The target was a putative snRNP Sm-like protein from Nitrososphaerota: MSENFSMLFLKCINKKITLRMNNGKTINGMLVEYDEFMNMTLNDAREESNENFKNLGNTLIRGSSITAIVLPDEN

The starting binder was this nanobody (VHH), numbered sequentially along its chain: EVQLVESGGGLVQPGGSLTLSCAASGFWTEYFDHAWYRQAPGKKRELVAGVFIDGSLVYMDSVKGRFTISRDNAKNSVYLQMNSLRAEDTAVYYCAAGEDRSLAEIEDYWGQGTLVTVSS

In silico complex, binder last:
């Protein structure tokens, strides 16, 4: 079975993902929604940098601001 | 005639390193998304790492910090640097490319695979 790149994030809906941002900060949250440009809606999002963190709550992350995405392994 | 050819697999001890290469022909790598997948015996094929056309990266949590995907468009090739290898990394590794300019359908291209065995 071939996995299409468009299916990459469908399997991660309602799972926690981690985003590395262009500004060097890390955001984690539950993936609720995404689009073809990798814009993502996260629930319970938290932004972390070094010794600080910021609760973002439910928020939209622009795909253009993401350097790397870490996905949960499949069970 | 699109072709992806993986190389660099082999037998390595736990904690070792390997570099996998994926040579592309019949298309230019800068216009496609690329990924490495792996399949261990008796398991489903799973994503390992990917690089999108815009250079954004994706990694599965189990390989984050140990594996690095890269794309060298000048050599029309994609690489997977694998460090700190573990027995559970034993699998056949596949290079894949996704065409994103199709208006009617999305196509994936796959290589034949290269075997990585991590064994003490």

All structures and binding effects described here were predicted by computation, and none was measured in an experiment.

## Mutant 1

The nanobody's first mutations were F to H at position 52 in CDR2 and D to V at position 108 in CDR3. F52 had rested against target F9 and M38, while D108 had only grazed target S2 and E3.

The mutant ranked worse than the starting design, which remained the baseline. No reliable binding pose emerged. Histidine is more polar than phenylalanine and may have suited those two hydrophobic neighbors poorly, though the CDR3 mutation could also have contributed.

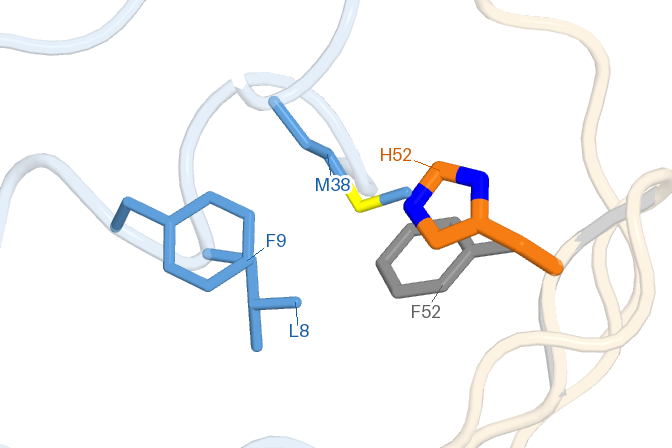
F to H at position 52, overlaid on the earlier pose near target L8, F9 and M38, with the old side chain gray, the new one orange and target residues blue. These views use one predicted model apiece and draw its polar contacts as dashes; some don't hold up in repeat predictions, and the text doesn't count them.

## Mutant 2

F to D at position 52 was paired with L to P at position 57, also in CDR2. F52 had contacted target F9 and M38. L57 had leaned on target A68 and formed backbone hydrogen bonds with target T67 and I69.

This pair also ranked worse, and its placement on the target was uncertain. Either mutation could explain that: burying a charged aspartate is costly, and proline lacks the backbone NH used in strand-like pairing.

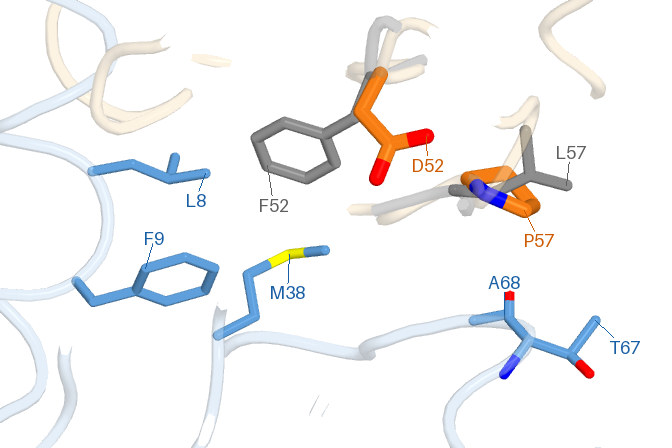
F to D at position 52 and L to P at position 57, overlaid on the earlier pose near target L8, F9, M38, T67 and A68.

## Mutant 3

Here F to D at position 52 came with G to E at position 98 in CDR3. Unlike F52, with its hydrophobic partners, G98 had made no consistent target contact.

The result ranked worse than the baseline and gave no dependable pose. Putting a charge beside target F9 and M38 was again a plausible cause, although this mutant could not separate the two mutations.

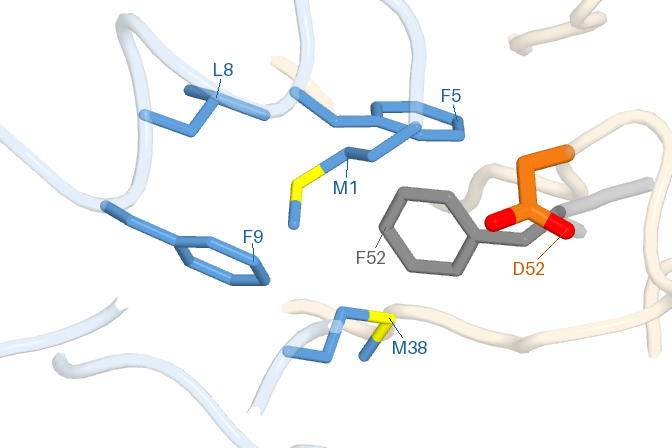
F to D at position 52, with target M1, F5, L8, F9 and M38.

## Mutant 4

F to D at position 52 was next combined with V to A at position 58 in CDR2. V58 had sat against target I69 and L71, and F52 against target F9 and M38.

The ranking was worse, with no clear binding geometry. Both mutations removed nonpolar surface, probably leaving the target's hydrophobic side chains less well covered.

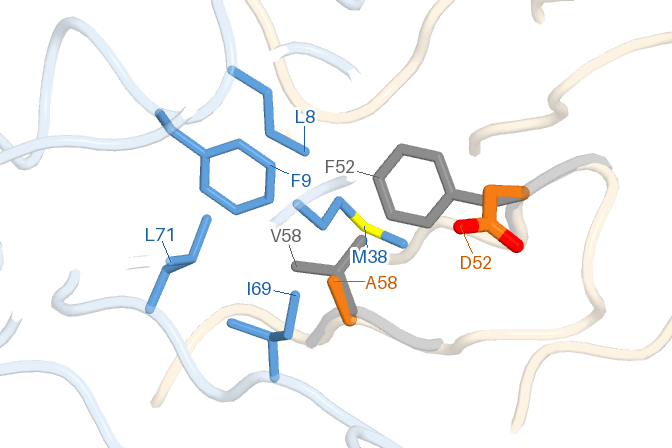
F to D at position 52 and V to A at position 58, overlaid on the earlier pose near target L8, F9, M38, I69 and L71.

## Mutant 5

This mutant carried D to I at position 54 in CDR2 and G to E at position 98. D54 had just brushed target M38, and G98 had lacked a steady partner.

It ranked far better and became the baseline. I54 now packed against target M38, while E98 met target N4, which binder I106 no longer contacted. Isoleucine likely suited methionine better than aspartate had, and glutamate gave CDR3 a polar side chain near an asparagine. Their separate contributions were unknown, but finding E98 here pointed to D52 as the liability in mutant 3.

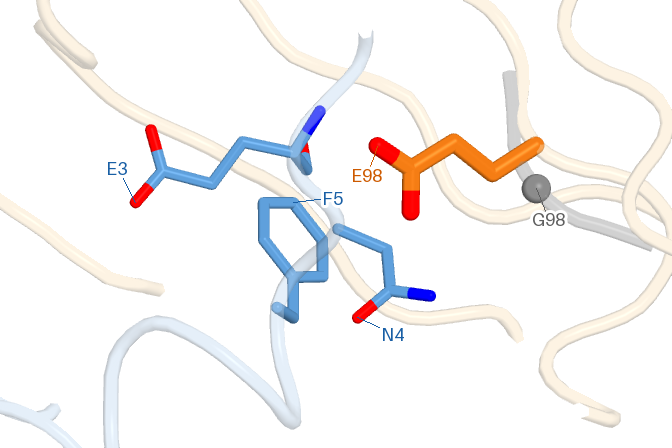
G to E at position 98, with target E3, N4 and F5.

## Mutant 6

H to M at position 34 in CDR1 accompanied E to D at position 98. H34 had lightly touched target F5, and E98 had lain against target N4.

The ranking was essentially unchanged, so the baseline was kept. M34 had no stable contact, and the shorter D98 only skimmed target S2. Packing against target N4 thus seemed dispensable here, unless the two mutations offset each other.

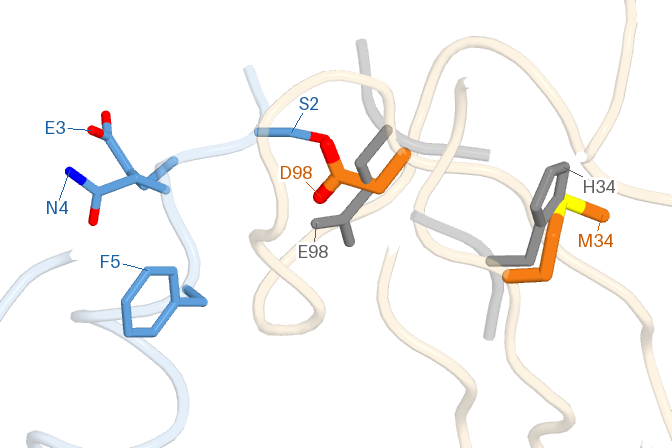
E to D at position 98 and H to M at position 34, with target S2, E3, N4 and F5.

## Mutant 7

The mutations were G to T at position 50 in CDR2 and R to K at position 101 in CDR3. Both old residues had made only marginal contact with target F5.

This mutant ranked about level with the baseline and was not carried forward. T50 found no steady partner, K101 grazed target M1 and S2, and binder S56 lost its hydrogen bond to the backbone of target I66. Neither mutated position appeared to bear much of this interface.

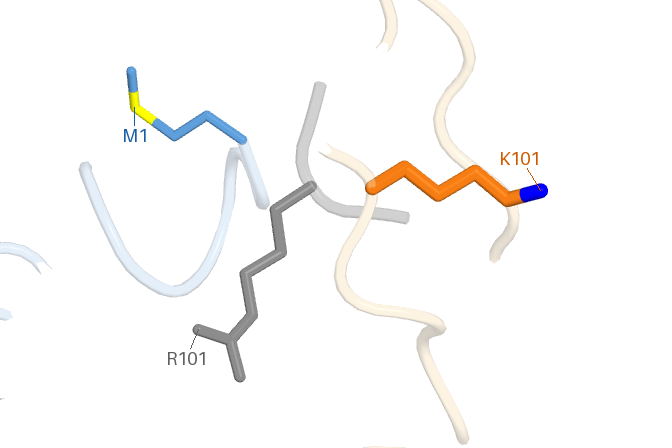
R to K at position 101 near target M1, with the old binder overlaid on the new pose.

## Mutant 8

G to L at position 50 was tested with V to D at position 58. G50 had scarcely reached target F5, whereas V58 had packed against target I69 and L71.

The combination ranked far worse and could not be placed reliably. Aspartate probably brought an unfavorable charge to two aliphatic side chains, and leucine may have been too large for the space around the former glycine.

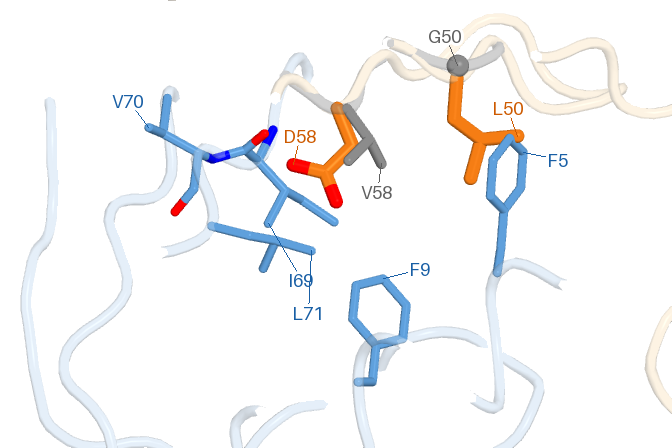
V to D at position 58 and G to L at position 50, overlaid on the earlier pose near target F5, F9, I69, V70 and L71.

## Mutant 9

Two CDR2 residues changed: S to K at position 56 and V to W at position 58. S56 had touched target M38 and hydrogen-bonded to the backbone of target I66. V58 had contacted target I69 and L71.

A far worse ranking followed, without a trustworthy pose. Tryptophan is hydrophobic but may have overfilled the valine's site, while lysine may have placed a charge too near target M38.

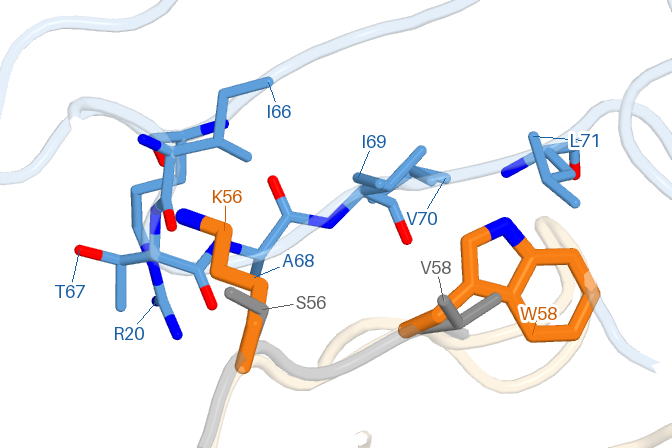
V to W at position 58 and S to K at position 56, overlaid on the earlier pose near target R20 and I66 through L71.

## Mutant 10

F to V at position 52 came with S to W at position 56. In the baseline, F52 had contacted target F5, F9 and M38, and S56 had engaged target M38 and the I66 backbone.

The pair ranked far better, making this the new baseline. V52 met target M1 and F5, while W56 spread over target F37, M38, G63 and I66 and hydrogen-bonded to the G63 backbone. Binder D33 gained contact with target M1 and hydrogen bonds to target S2. However, binder I54 left target M38, and binder V58 left target I69. The broad indole contact and the closer engagement of the target's N-terminus plausibly outweighed those losses.

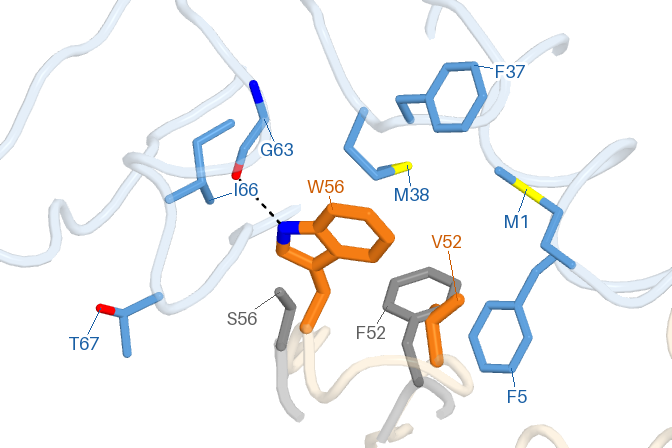
S to W at position 56 and F to V at position 52, with target M1, F5, F37, M38, G63, I66 and T67.

## Mutant 11

This mutant combined D to F at position 33 in CDR1 with D to G at position 100 in CDR3. D33 had touched target M1, S2 and F5, hydrogen-bonding to both the side chain and backbone of S2. D100 had contacted target M1 and hydrogen-bonded to its backbone.

It ranked far worse. The pose shifted, F33 kept only target F5, and G100 had no lasting contact. New packing elsewhere, including binder F32 against target M38, apparently could not replace the polar bonds to the N-terminus.

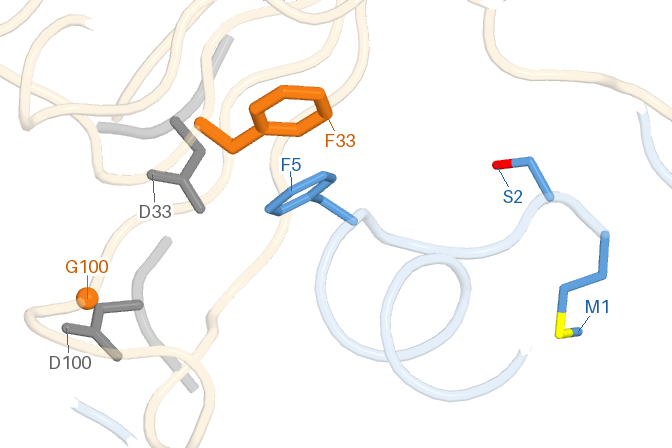
D to F at position 33 and D to G at position 100, with target M1, S2 and F5.

## Mutant 12

V to W at position 58 was joined by R to L at position 101. V58 had rested on target F5 and L71. R101 had contacted target S2 and E3 and shared a backbone hydrogen bond with target M1.

Compared with the baseline, the mutant ranked far worse, and its pose was unresolved. As in mutant 9, crowding by W58 was a likely cause, though losing arginine beside the acidic target E3 may also have mattered.

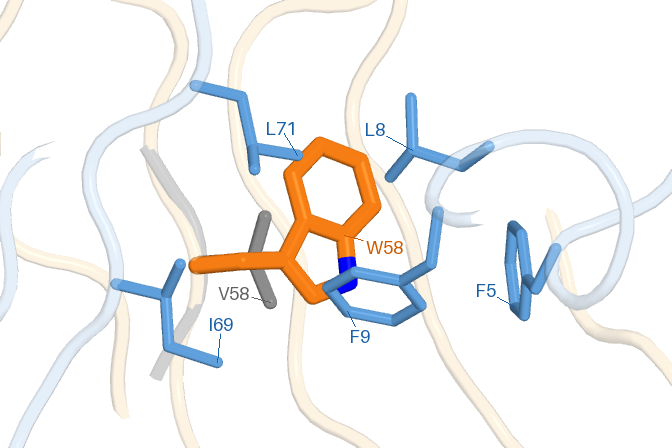
V to W at position 58, with target F5, L8, F9, I69 and L71.

## Mutant 13

The mutations here were W to S at position 56 and D to G at position 100. W56 had covered target F37, M38, G63 and I66, and D100 had bonded to the backbone of target M1.

Together they ranked far worse. S56 made only glancing contacts, G100 made no steady ones, and binder D33 lost its hold on target M1 and S2. Despite gains such as binder V52 reaching target M38, two parts of the interface seemed to have loosened at once.

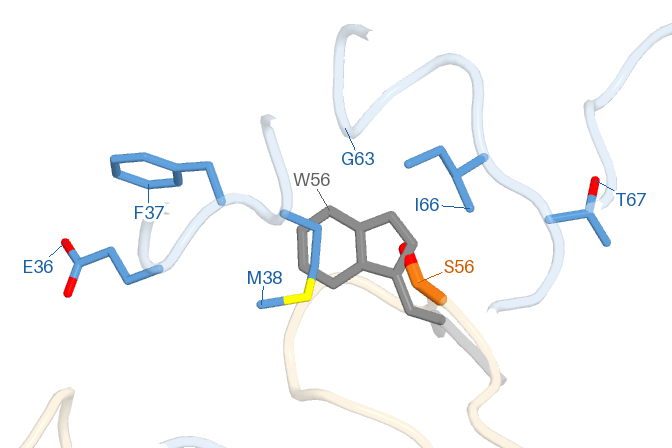
W to S at position 56, with target E36, F37, M38, G63, I66 and T67.

## Mutant 14

Y to H at position 59 in CDR2 was paired with E to R at position 99 in CDR3. Y59 had lain against target A68 and formed backbone hydrogen bonds with target I69 and L71. E99 had brushed target S2 and E3.

The mutant ranked far worse and yielded no convincing pose. Histidine can make the same backbone bonds, so the contacts did not readily explain so large a drop. Poorer side-chain packing and the charge reversal were both candidates.

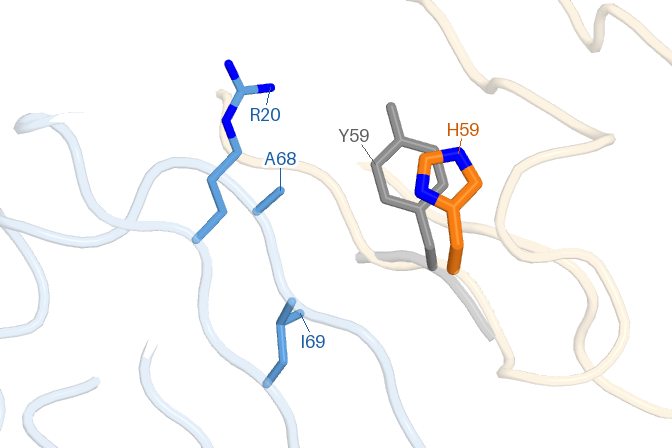
Y to H at position 59, with target R20, A68 and I69.

## Mutant 15

L to W at position 57 accompanied E to L at position 98. L57 had paired with the backbone of target T67 and I69 and touched target A68. E98 had hydrogen-bonded to target S2 and N4.

The ranking was far worse. W57 retained target A68 and I69 but lost the T67 bond, and L98 packed against target N4 and F5 without glutamate's hydrogen bonds. Binder A35 also lost target F5. Added hydrophobic surface was probably a poor exchange for those specific interactions.

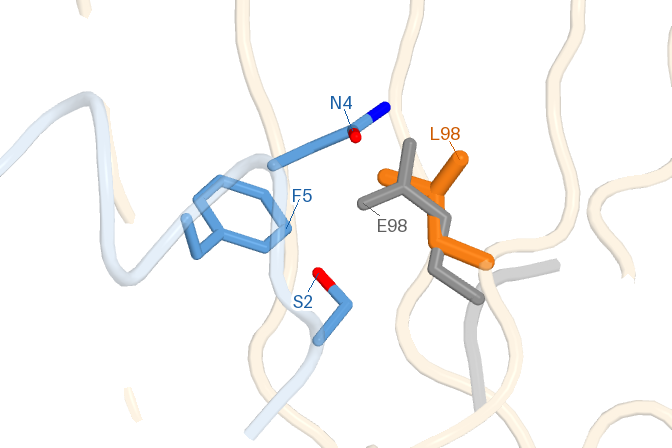
E to L at position 98, with target S2, N4 and F5.

## Mutant 16

This mutant carried V to L at position 52 and W to T at position 56. V52 had touched target M1 and F5, and W56 had spanned target F37, M38, G63 and I66.

It ranked better and replaced the baseline. L52 contacted target F5 and M38, and T56 settled against target I69. Binder I54 picked up target F37 and M38, while binder D61 gained target V70. L52 and I54 seemed to take over much of tryptophan's role, which may explain why a small residue at position 56 was acceptable in this setting.

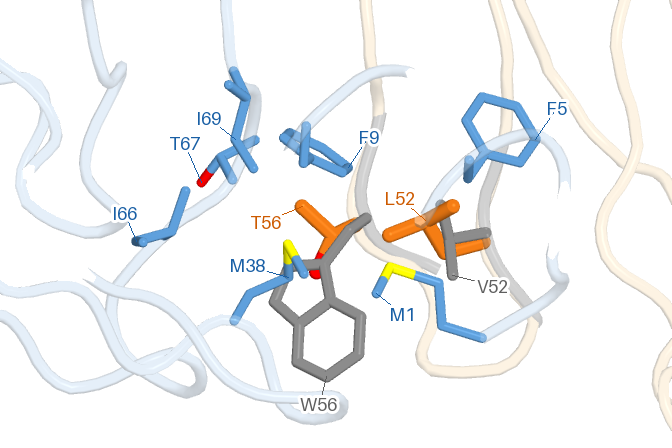
W to T at position 56 and V to L at position 52, with target M1, F5, F9, M38, I66, T67 and I69.

## Mutant 17

L to D at position 52 was combined with L to P at position 57. L52 had packed against target F5 and M38, and L57 had made backbone bonds to target T67 and I69.

The pair ranked far worse, with no credible pose. As in mutant 2, the likely causes were a charge on the hydrophobic patch and a proline interrupting the backbone pairing.

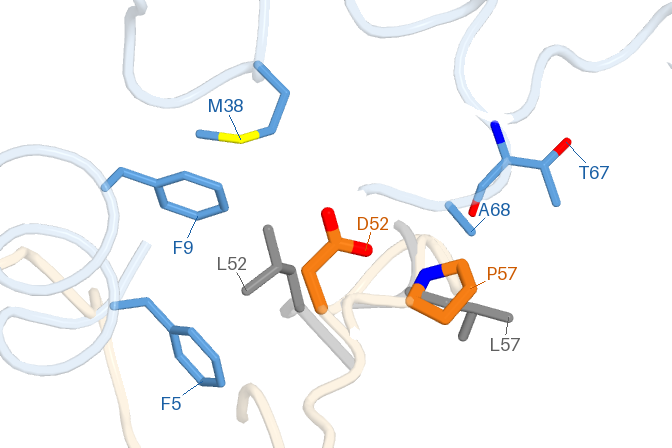
L to P at position 57 and L to D at position 52, overlaid on the earlier pose near target F5, F9, M38, T67 and A68.

## Mutant 18

D to F at position 33 came with V to A at position 58. D33 had hydrogen-bonded to target S2 and touched target M1 and F5. V58 had nestled among target F5, F9 and L71.

This mutant ranked far worse. Each new residue contacted only target F5, and binder I54 lost target F37 and M38. Losing both the polar anchor and hydrophobic packing probably outweighed a few contacts gained by the nanobody framework.

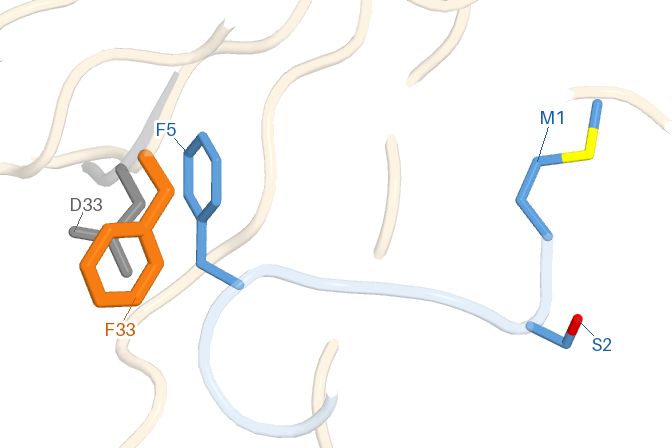
D to F at position 33, with target M1, S2 and F5.

## What the predictions favored

The best design overall was mutant 16: EVQLVESGGGLVQPGGSLTLSCAASGFWTEYFDHAWYRQAPGKKRELVAGVLIIGTLVYMDSVKGRFTISRDNAKNSVYLQMNSLRAEDTAVYYCAAEEDRSLAEIEDYWGQGTLVTVSS

It ranked far better than the start and had a confidently predicted interface. Its net mutations were F to L at position 52, D to I at position 54, S to T at position 56 and G to E at position 98.

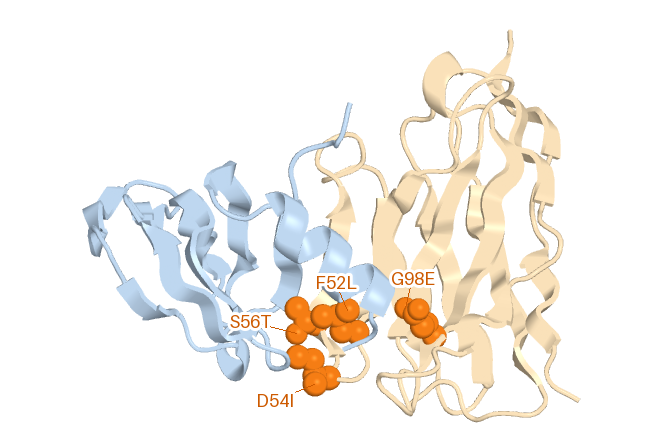
The final complex, with the target pale blue, the binder pale orange and side chains that differ from the start as orange spheres.

The predictions favored a binder whose backbone paired with the target's strand, with binder L57, Y59 and D61 hydrogen-bonding to target T67, I69 and L71. Beside that pairing, they favored nonpolar cover for target F5, F9, F37, M38 and L71, supplied by leucine at binder position 52, isoleucine at 54 and valine at 58. The preferred size at position 56 appeared to depend on its neighbors: tryptophan did well alongside V52, and threonine alongside L52 did better still.

At the target's N-terminus, the favored partners were acidic hydrogen-bond acceptors, with binder D33 engaging target S2, binder E98 engaging target S2 and N4, and binder D108 engaging target N4.

The predictions disfavored mutants with aspartate or histidine at binder position 52, proline or tryptophan at 57, a smaller, charged or much larger residue at 58, or histidine at 59. The same held for hydrophobic replacements at 33 and 98 and glycine at 100. Because every mutant carried two mutations, these preferences were inferences, best supported at positions 52 and 58, where they recurred with different partner mutations.